# Reading a Minibinder Interface on a DUF503 Protein

A tyrosine on a loop is the landmark of this site on the DUF503 domain-containing protein. Around it lie strand residues, acidic loops and part of a helix. The starting design is a 94-residue minibinder.

Target sequence: MSDALRKLLRESAQAPAINPHIGVLTLHFQLYACDDLKAKRKVFAPLKTIWGKEPDLAVAETDHQDILDCATWTVVALGSSSQQISQRLDQVEKAINERIDAAILDVDRQLL

Starting binder: MSKAEFWARLKDAEIVIDDDVTLRLIDDDDNPIRRKMEATYADGRTEEIFAKLFPSKEGFALGFKNLPGRPNGLYELEPIPGTDNYKLRFVPPQ

Modelled complex:
Amino acid sequence: MSDALRKLLRESAQAPAINPHIGVLTLHFQLYACDDLKAKRKVFAPLKTIWGKEPDLAVAETDHQDILDCATWTVVALGSSSQQISQRLDQVEKAINERIDAAILDVDRQLL
Amino acid sequence: MSKAEFWARLKDAEIVIDDDVTLRLIDDDDNPIRRKMEATYADGRTEEIFAKLFPSKEGFALGFKNLPGRPNGLYELEPIPGTDNYKLRFVPPQ
Repeated sequence: MSDALRKLLRESAQAPAINPHIGVLTLHFQLYACDDLKAKRKVFAPLKTIWGKEPDLAVAETDHQDILDCATWTVVALGSSSQQISQRLDQVEKAINERIDAAILDVDRQLL
Repeated sequence: MSKAEFWARLKDAEIVIDDDVTLRLIDDDDNPIRRKMEATYADGRTEEIFAKLFPSKEGFALGFKNLPGRPNGLYELEPIPGTDNYKLRFVPPQ
């Protein structure tokens, strides 16, 4: 039983399944001279209006929503392979750095 | 000082990083906030590095990402005595 059960679980985990490939990009920003939360949201609005409208991406502020001098935003990419997602997130990260008027302090990635 | 005047000070100057890397402004863009710079390494390699201009207590600071051996974030320019060039002083996050 124990050995047969282990084998069955391995085979079920390897059974053909249609699973999307998912990548997560989290960006940690520093802001300077920001006077209120309205001004802060204006700085980051392009994340929603540009990348948040891409059909393969989801974008949200994931931490520090009520703090004026920092922000944390997460981008999730859906794709057909880990390589495709990695290339997509490289392009997105570069474009965000070139467009958003805040300093990027740290970047985290996870492929699921 | 204006943003244009800040960038004009860098037109004919270099920013020196750890004696091994220099940055020069690529003078083909009038964007007041975001400019490309060319990094030249000790071995002669070059690459583009994107600089962003931010307000600071003493005027302006430059934001960099992926500077070799340096944290991401804001830097203030510090004149190098006896030259027309600058080095970078990291401005820690608040």

Nothing here was tested at the bench: all structures and binding effects are computed predictions. Each variant is compared with the template, the leading design at that point. Substitutions always refer to the binder.

## Variant 1

Q: What does F50R do in the binder's fourth strand?

A: It underperforms in silico. F50 rests against target E98, and although arginine could pair with that acid, the variant finds no reliable binding mode. The aromatic ring may support the binder's own sheet.

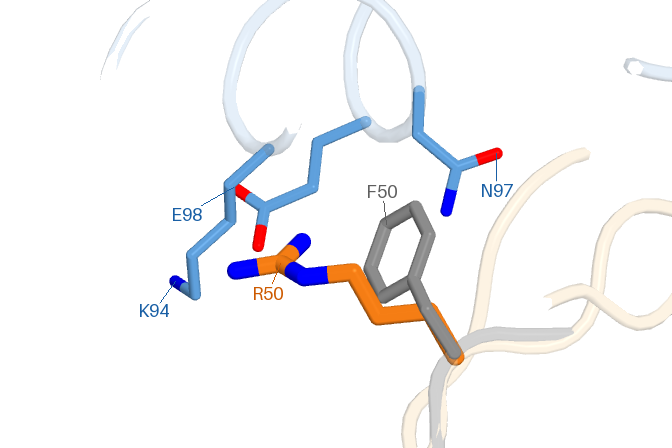
F50R overlaid on the template's pose near target K94, N97 and E98, with the old side chain gray, the new one orange and target residues blue. Only one of the repeated predictions is pictured each time, with dashes for its possible hydrogen bonds; the discussion ignores those that don't recur across predictions.

## Variant 2

Q: How does R34V/F50V fare in the third and fourth strands?

A: The pair brings a predicted loss. Binder R34 hydrogen-bonds to the backbone of target E98 and forms a salt bridge with D101, despite the like charge of R99 nearby. Valine can do neither, and F50's ring goes too. The complex becomes uncertain, with neither substitution isolated.

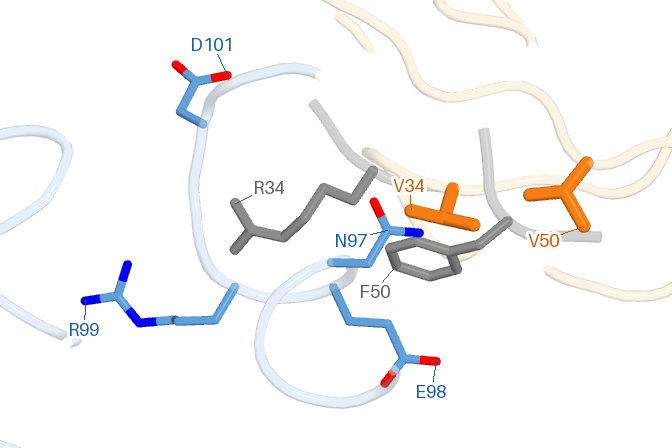
R34V/F50V beside target N97, E98, R99 and D101.

## Variant 3

Q: What follows from N72D in a binder loop?

A: A predicted loss follows. N72 lies against target L105, while the aspartate variant cannot be placed with confidence. Aspartate keeps the shape but adds a negative charge, perhaps unwelcome beside leucine.

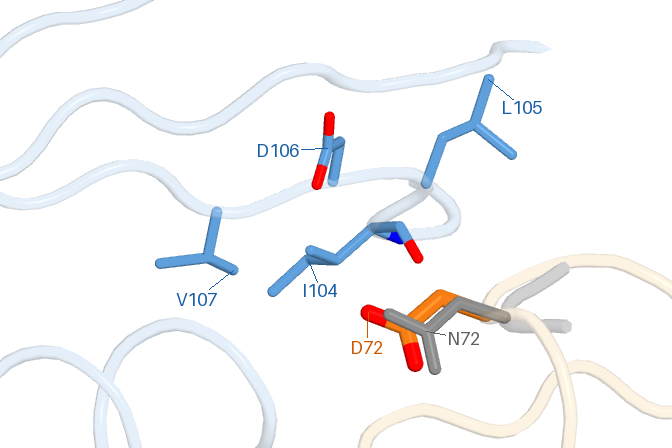
N72D overlaid on the template's pose near target I104, L105, D106 and V107.

## Variant 4

Q: What happens with F54I/S56T, in the fourth strand and the following loop?

A: This variant outperforms the template in silico and replaces it. I54 keeps the phenylalanine's contact with target A102 and A103 but leaves D101, which binder P55 now meets. T56 reaches target Y32, whereas serine had no consistent partner.

Binder K52 gains a hydrogen bond to target N97, and N72 one to the backbone of L105, while F50 leaves E98. The branched side chains may seat the binder more snugly, though their contributions cannot be separated.

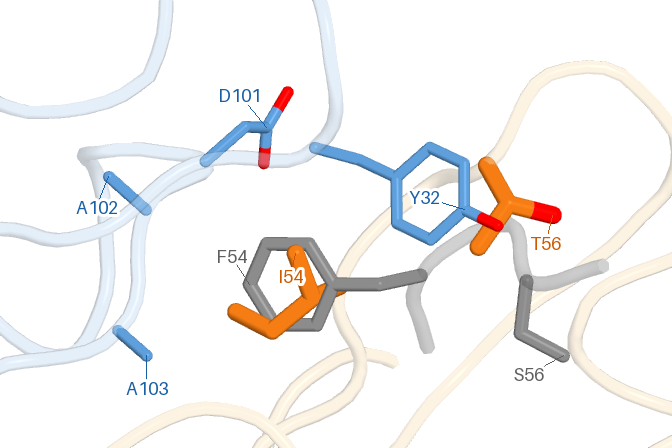
F54I/S56T with target Y32, D101, A102 and A103.

## Variant 5

Q: How does K52R/L74Q compare, in the fourth and sixth strands?

A: The predicted loss is large. K52 hydrogen-bonds to the backbone of target N97, I100 and A102. L74 lies against target Q30 and Y32, with its own backbone bonded to Q30. No dependable complex emerges, and either the bulkier cation or the newly polar side chain could be responsible.

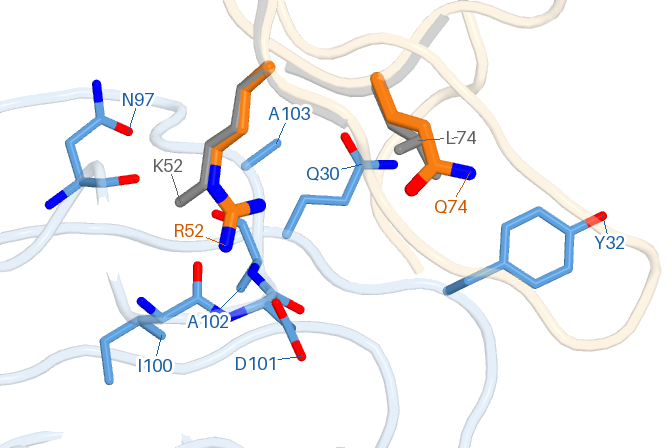
K52R/L74Q overlaid on the template's pose near target Q30, Y32, N97 and I100 to A103.

## Variant 6

Q: What comes of P55L/E76D in those same strands?

A: It underperforms in silico, leaving the binding mode unresolved. P55 touches target D101, and E76 lies against Y32 and hydrogen-bonds to it. Leucine removes proline's backbone constraint and aspartate has a shorter reach; either might matter.

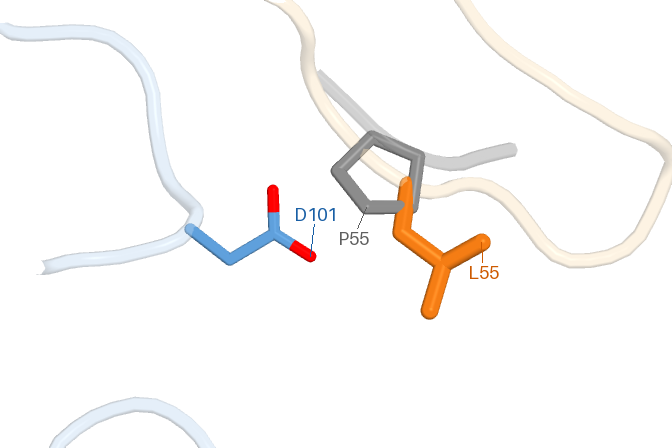
P55L beside target D101.

## Variant 7

Q: What does K52R do alone?

A: It causes a large predicted loss, with no trustworthy placement. Positive charge is retained, so shape is the likely issue. Lysine's compact ammonium tip can sit among the backbone carbonyls of target N97, I100 and A102, where a broad, flat guanidinium may not fit.

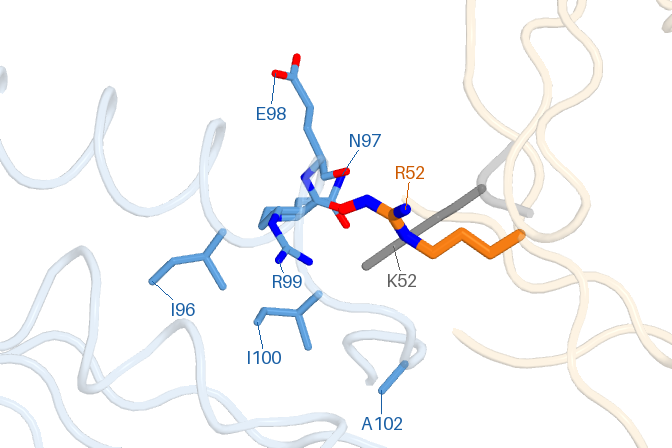
K52R with target I96 to I100 and A102.

## Variant 8

Q: Where does K65V/E76A, in a loop and the sixth strand, leave the design?

A: It is about level in silico, so the template stays. V65 gives up the salt bridge to target E93 and only grazes N97 and I104, while A76 loses Y32. Elsewhere, binder K3 gains a salt bridge to target D101, and binder Q94 loses its backbone bond to D69. The original polar contacts appear dispensable, though compensation is possible.

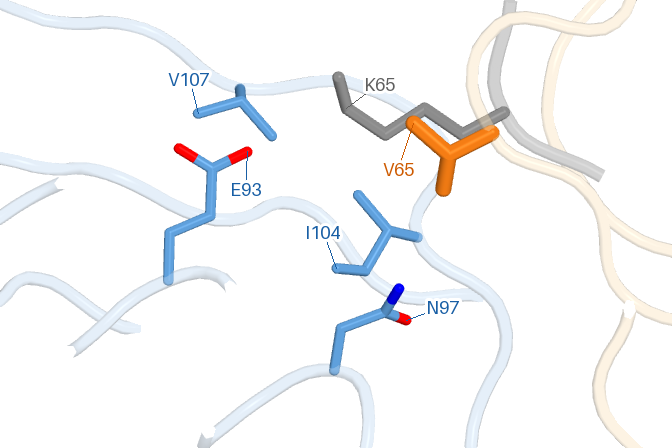
K65V near target E93, N97, I104 and V107.

## Variant 9

Q: What is the effect of E76L in the sixth strand?

A: A predicted gain makes this the new template. Leucine forfeits the hydrogen bond to target Y32 but still lies against it. Binder V91 now touches Y32 too, and K57 meets target D35. A nonpolar neighbour probably suits the aromatic ring better than a carboxylate does.

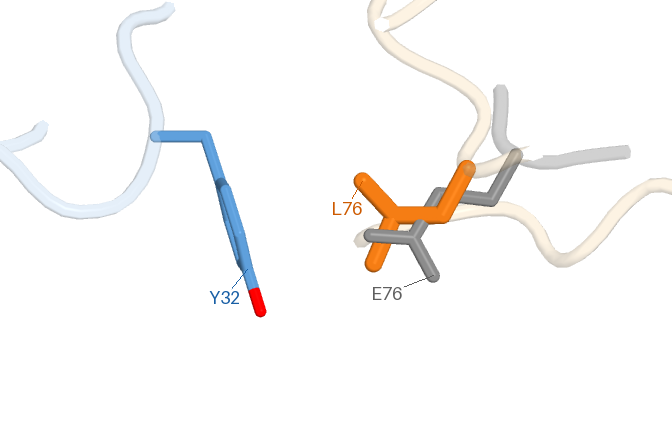
E76L beside target Y32.

## Variant 10

Q: How does E58W/G73F, in a loop and the sixth strand, perform?

A: It underperforms by a wide margin in silico, with no convincing complex. E58 contacts target Y32, while G73 skims Q30, A103, I104 and L105. A phenyl ring may crowd that close approach, but the tryptophan could also be responsible.

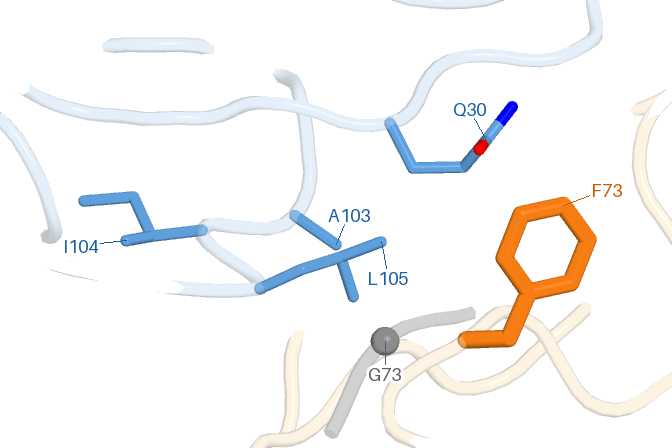
G73F near target Q30, A103, I104 and L105.

## Variant 11

Q: What about L74V in the sixth strand?

A: The result is a large predicted loss. Valine keeps the backbone bond to target Q30 and still touches Q30 and Y32, but misses A103, which leucine reaches in this template. The shorter side chain may fill the space poorly, although that small contact change hardly explains so large a drop.

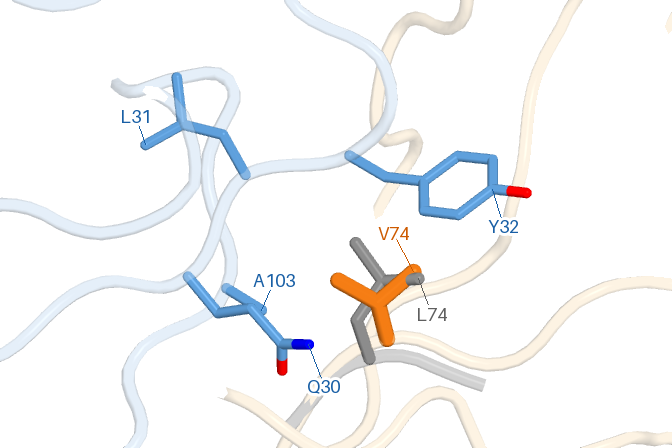
L74V with target Q30, L31, Y32 and A103.

## Variant 12

Q: What does P55H/N72L do in the fourth strand and a loop?

A: It underperforms in silico. H55 makes a backbone hydrogen bond to target D101, which binder K3 and I54 also engage. L72, however, loses asparagine's bond to the backbone of target L105 and only brushes that residue. Like aspartate, leucine lacks a side-chain hydrogen-bond donor, a plausible cost, though P55H is not separated from it.

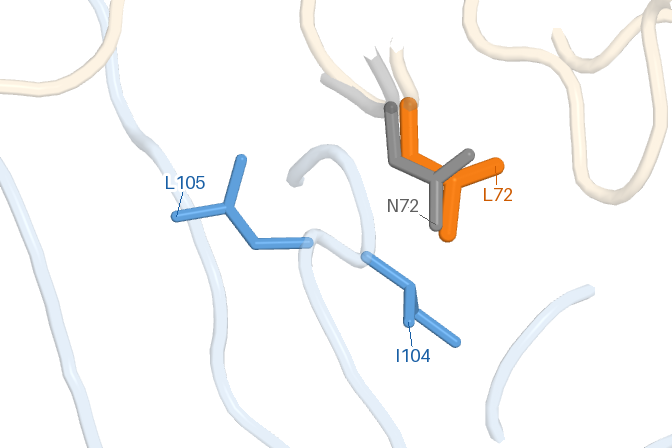
N72L beside target I104 and L105.

## Variant 13

Q: How does I54Y fare in the fourth strand?

A: A large predicted loss results, and the binder's position becomes uncertain. I54 fits against target A102 and A103. Phenylalanine was accommodated here in the starting design, so tyrosine's extra hydroxyl, or a ring in the adjusted interface, may be the difficulty.

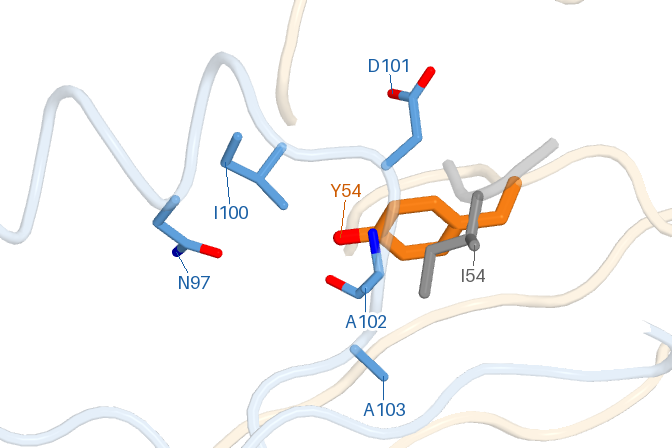
I54Y overlaid on the template's pose near target N97 and I100 to A103.

## Variant 14

Q: What follows from P55N/K57Y, in the fourth strand and the next loop?

A: The variant heavily underperforms in silico and has no reliable placement. Tyrosine cannot reproduce K57's salt bridge with target D35, and asparagine removes the rigid proline beside D101. Either change could contribute.

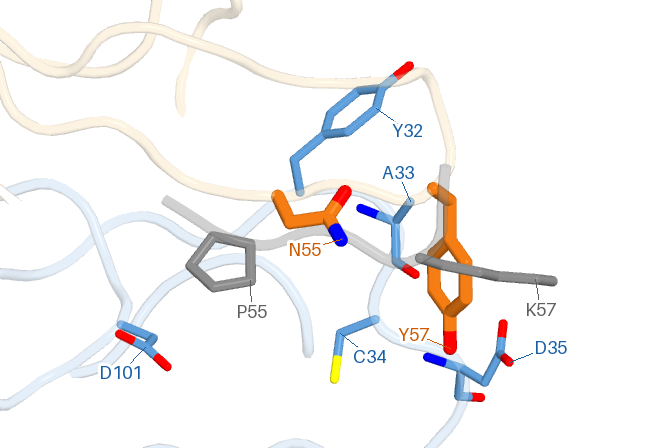
P55N/K57Y overlaid on the template's pose near target Y32, A33, C34, D35 and D101.

## Variant 15

Q: What is the outcome of L76R in the sixth strand?

A: It is a large predicted loss. Leucine's contact with target Y32 gives way to an unresolved complex. Arginine can stack with aromatic rings, but here a compact nonpolar group seems preferable to a long, charged one.

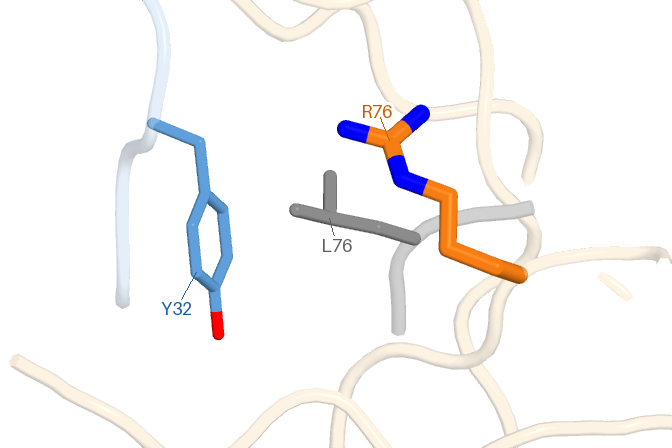
L76R beside target Y32.

## Variant 16

Q: How does L74D compare in the same strand?

A: It strongly underperforms in silico, with no settled binding mode. Aspartate puts a short, charged group where leucine meets target Q30, Y32 and A103. Taken with valine's result, this suggests that both length and nonpolar character matter.

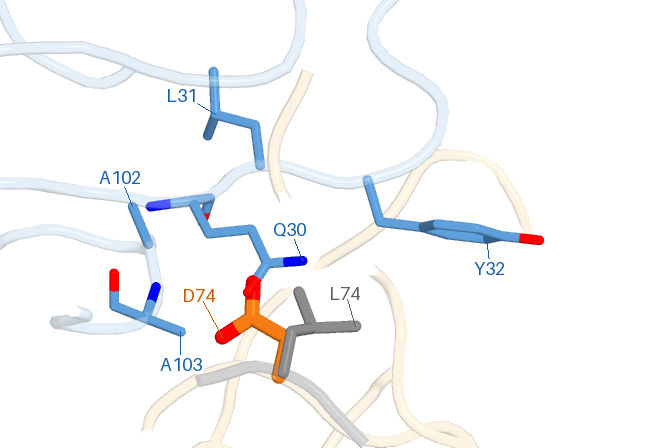
L74D overlaid on the template's pose near target Q30, L31, Y32, A102 and A103.

## Variant 17

Q: What does V91L do in the binder's C-terminal loop?

A: It produces a large predicted loss. V91 touches target Y32 and bonds through its backbone to Q30; leucine maintains neither contact. The binder shifts, losing P55's contact with target D101 and K57's salt bridge with D35. Binder K3, I33 and R34 instead meet target D101, R99 and E98, respectively. The longer side chain probably does not fit valine's niche.

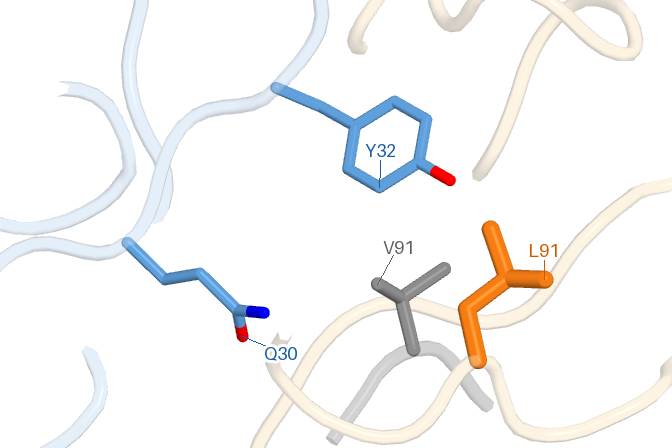
V91L near target Q30 and Y32.

## Variant 18

Q: What happens with K52S/L74H in the fourth and sixth strands?

A: The predicted loss is again large, and no credible complex forms. Serine is likely too short to reach the target carbonyls around K52, and histidine brings a polar ring beside target Q30 and Y32. Their separate effects are unknown.

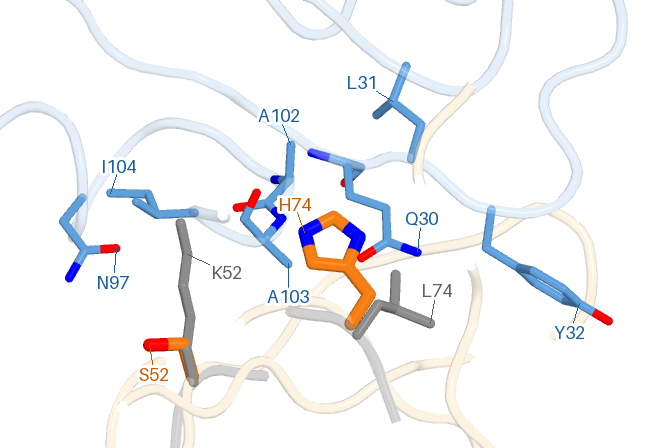
K52S/L74H overlaid on the template's pose near target Q30 to Y32, N97 and A102 to I104.

## Variant 19

Q: How does M1E/P93V, at the binder's two ends, fare?

A: It outperforms the template in silico and is kept. Neither residue at binder position 1 has a lasting target contact. V93 retains proline's contact with target L105 and adds Q30 and C70. That broader packing is the likelier explanation, although P93V is not tested alone.

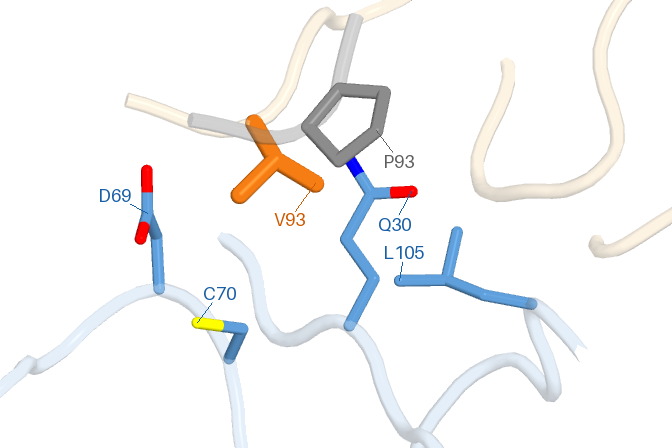
P93V with target Q30, D69, C70 and L105.

## What the target wants

The best design carries M1E/F54I/S56T/E76L/P93V. It far outperforms the starting binder in silico, with a confidently modelled interface.

Final binder: ESKAEFWARLKDAEIVIDDDVTLRLIDDDDNPIRRKMEATYADGRTEEIFAKLIPTKEGFALGFKNLPGRPNGLYLLEPIPGTDNYKLRFVPVQ

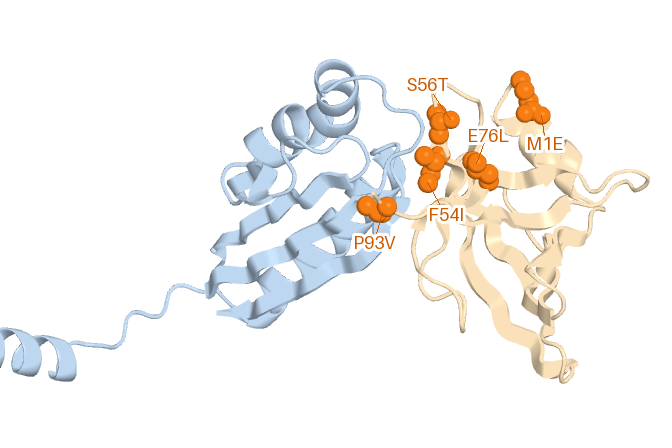
The final complex, with the target pale blue, the binder pale orange and side chains that differ from the start as orange spheres.

Around target Y32, the predictions favor closely fitted nonpolar side chains: leucine at binder positions 74 and 76, and valine at 91. Binder T56 and E58 complete the surroundings of the ring, while the backbones of L74 and V91 bond to target Q30.

They also favor lysine at binder position 52, facing the backbone of target N97, I100 and A102, and asparagine at 72, bonded to the backbone of L105. Branched nonpolar residues appear suited to position 54, over the target's alanines, and to 93, against C70 and L105. Binder G73, P55 and the K57 salt bridge to target D35 seem worth retaining, though they were changed only in pairs.

The predictions argue against charge at binder position 74, arginine at 76, aspartate at 72 and tyrosine at 54. Even conservative substitutions deserve caution: K52R, L74V and V91L each preserve the general chemistry yet bring a large predicted loss.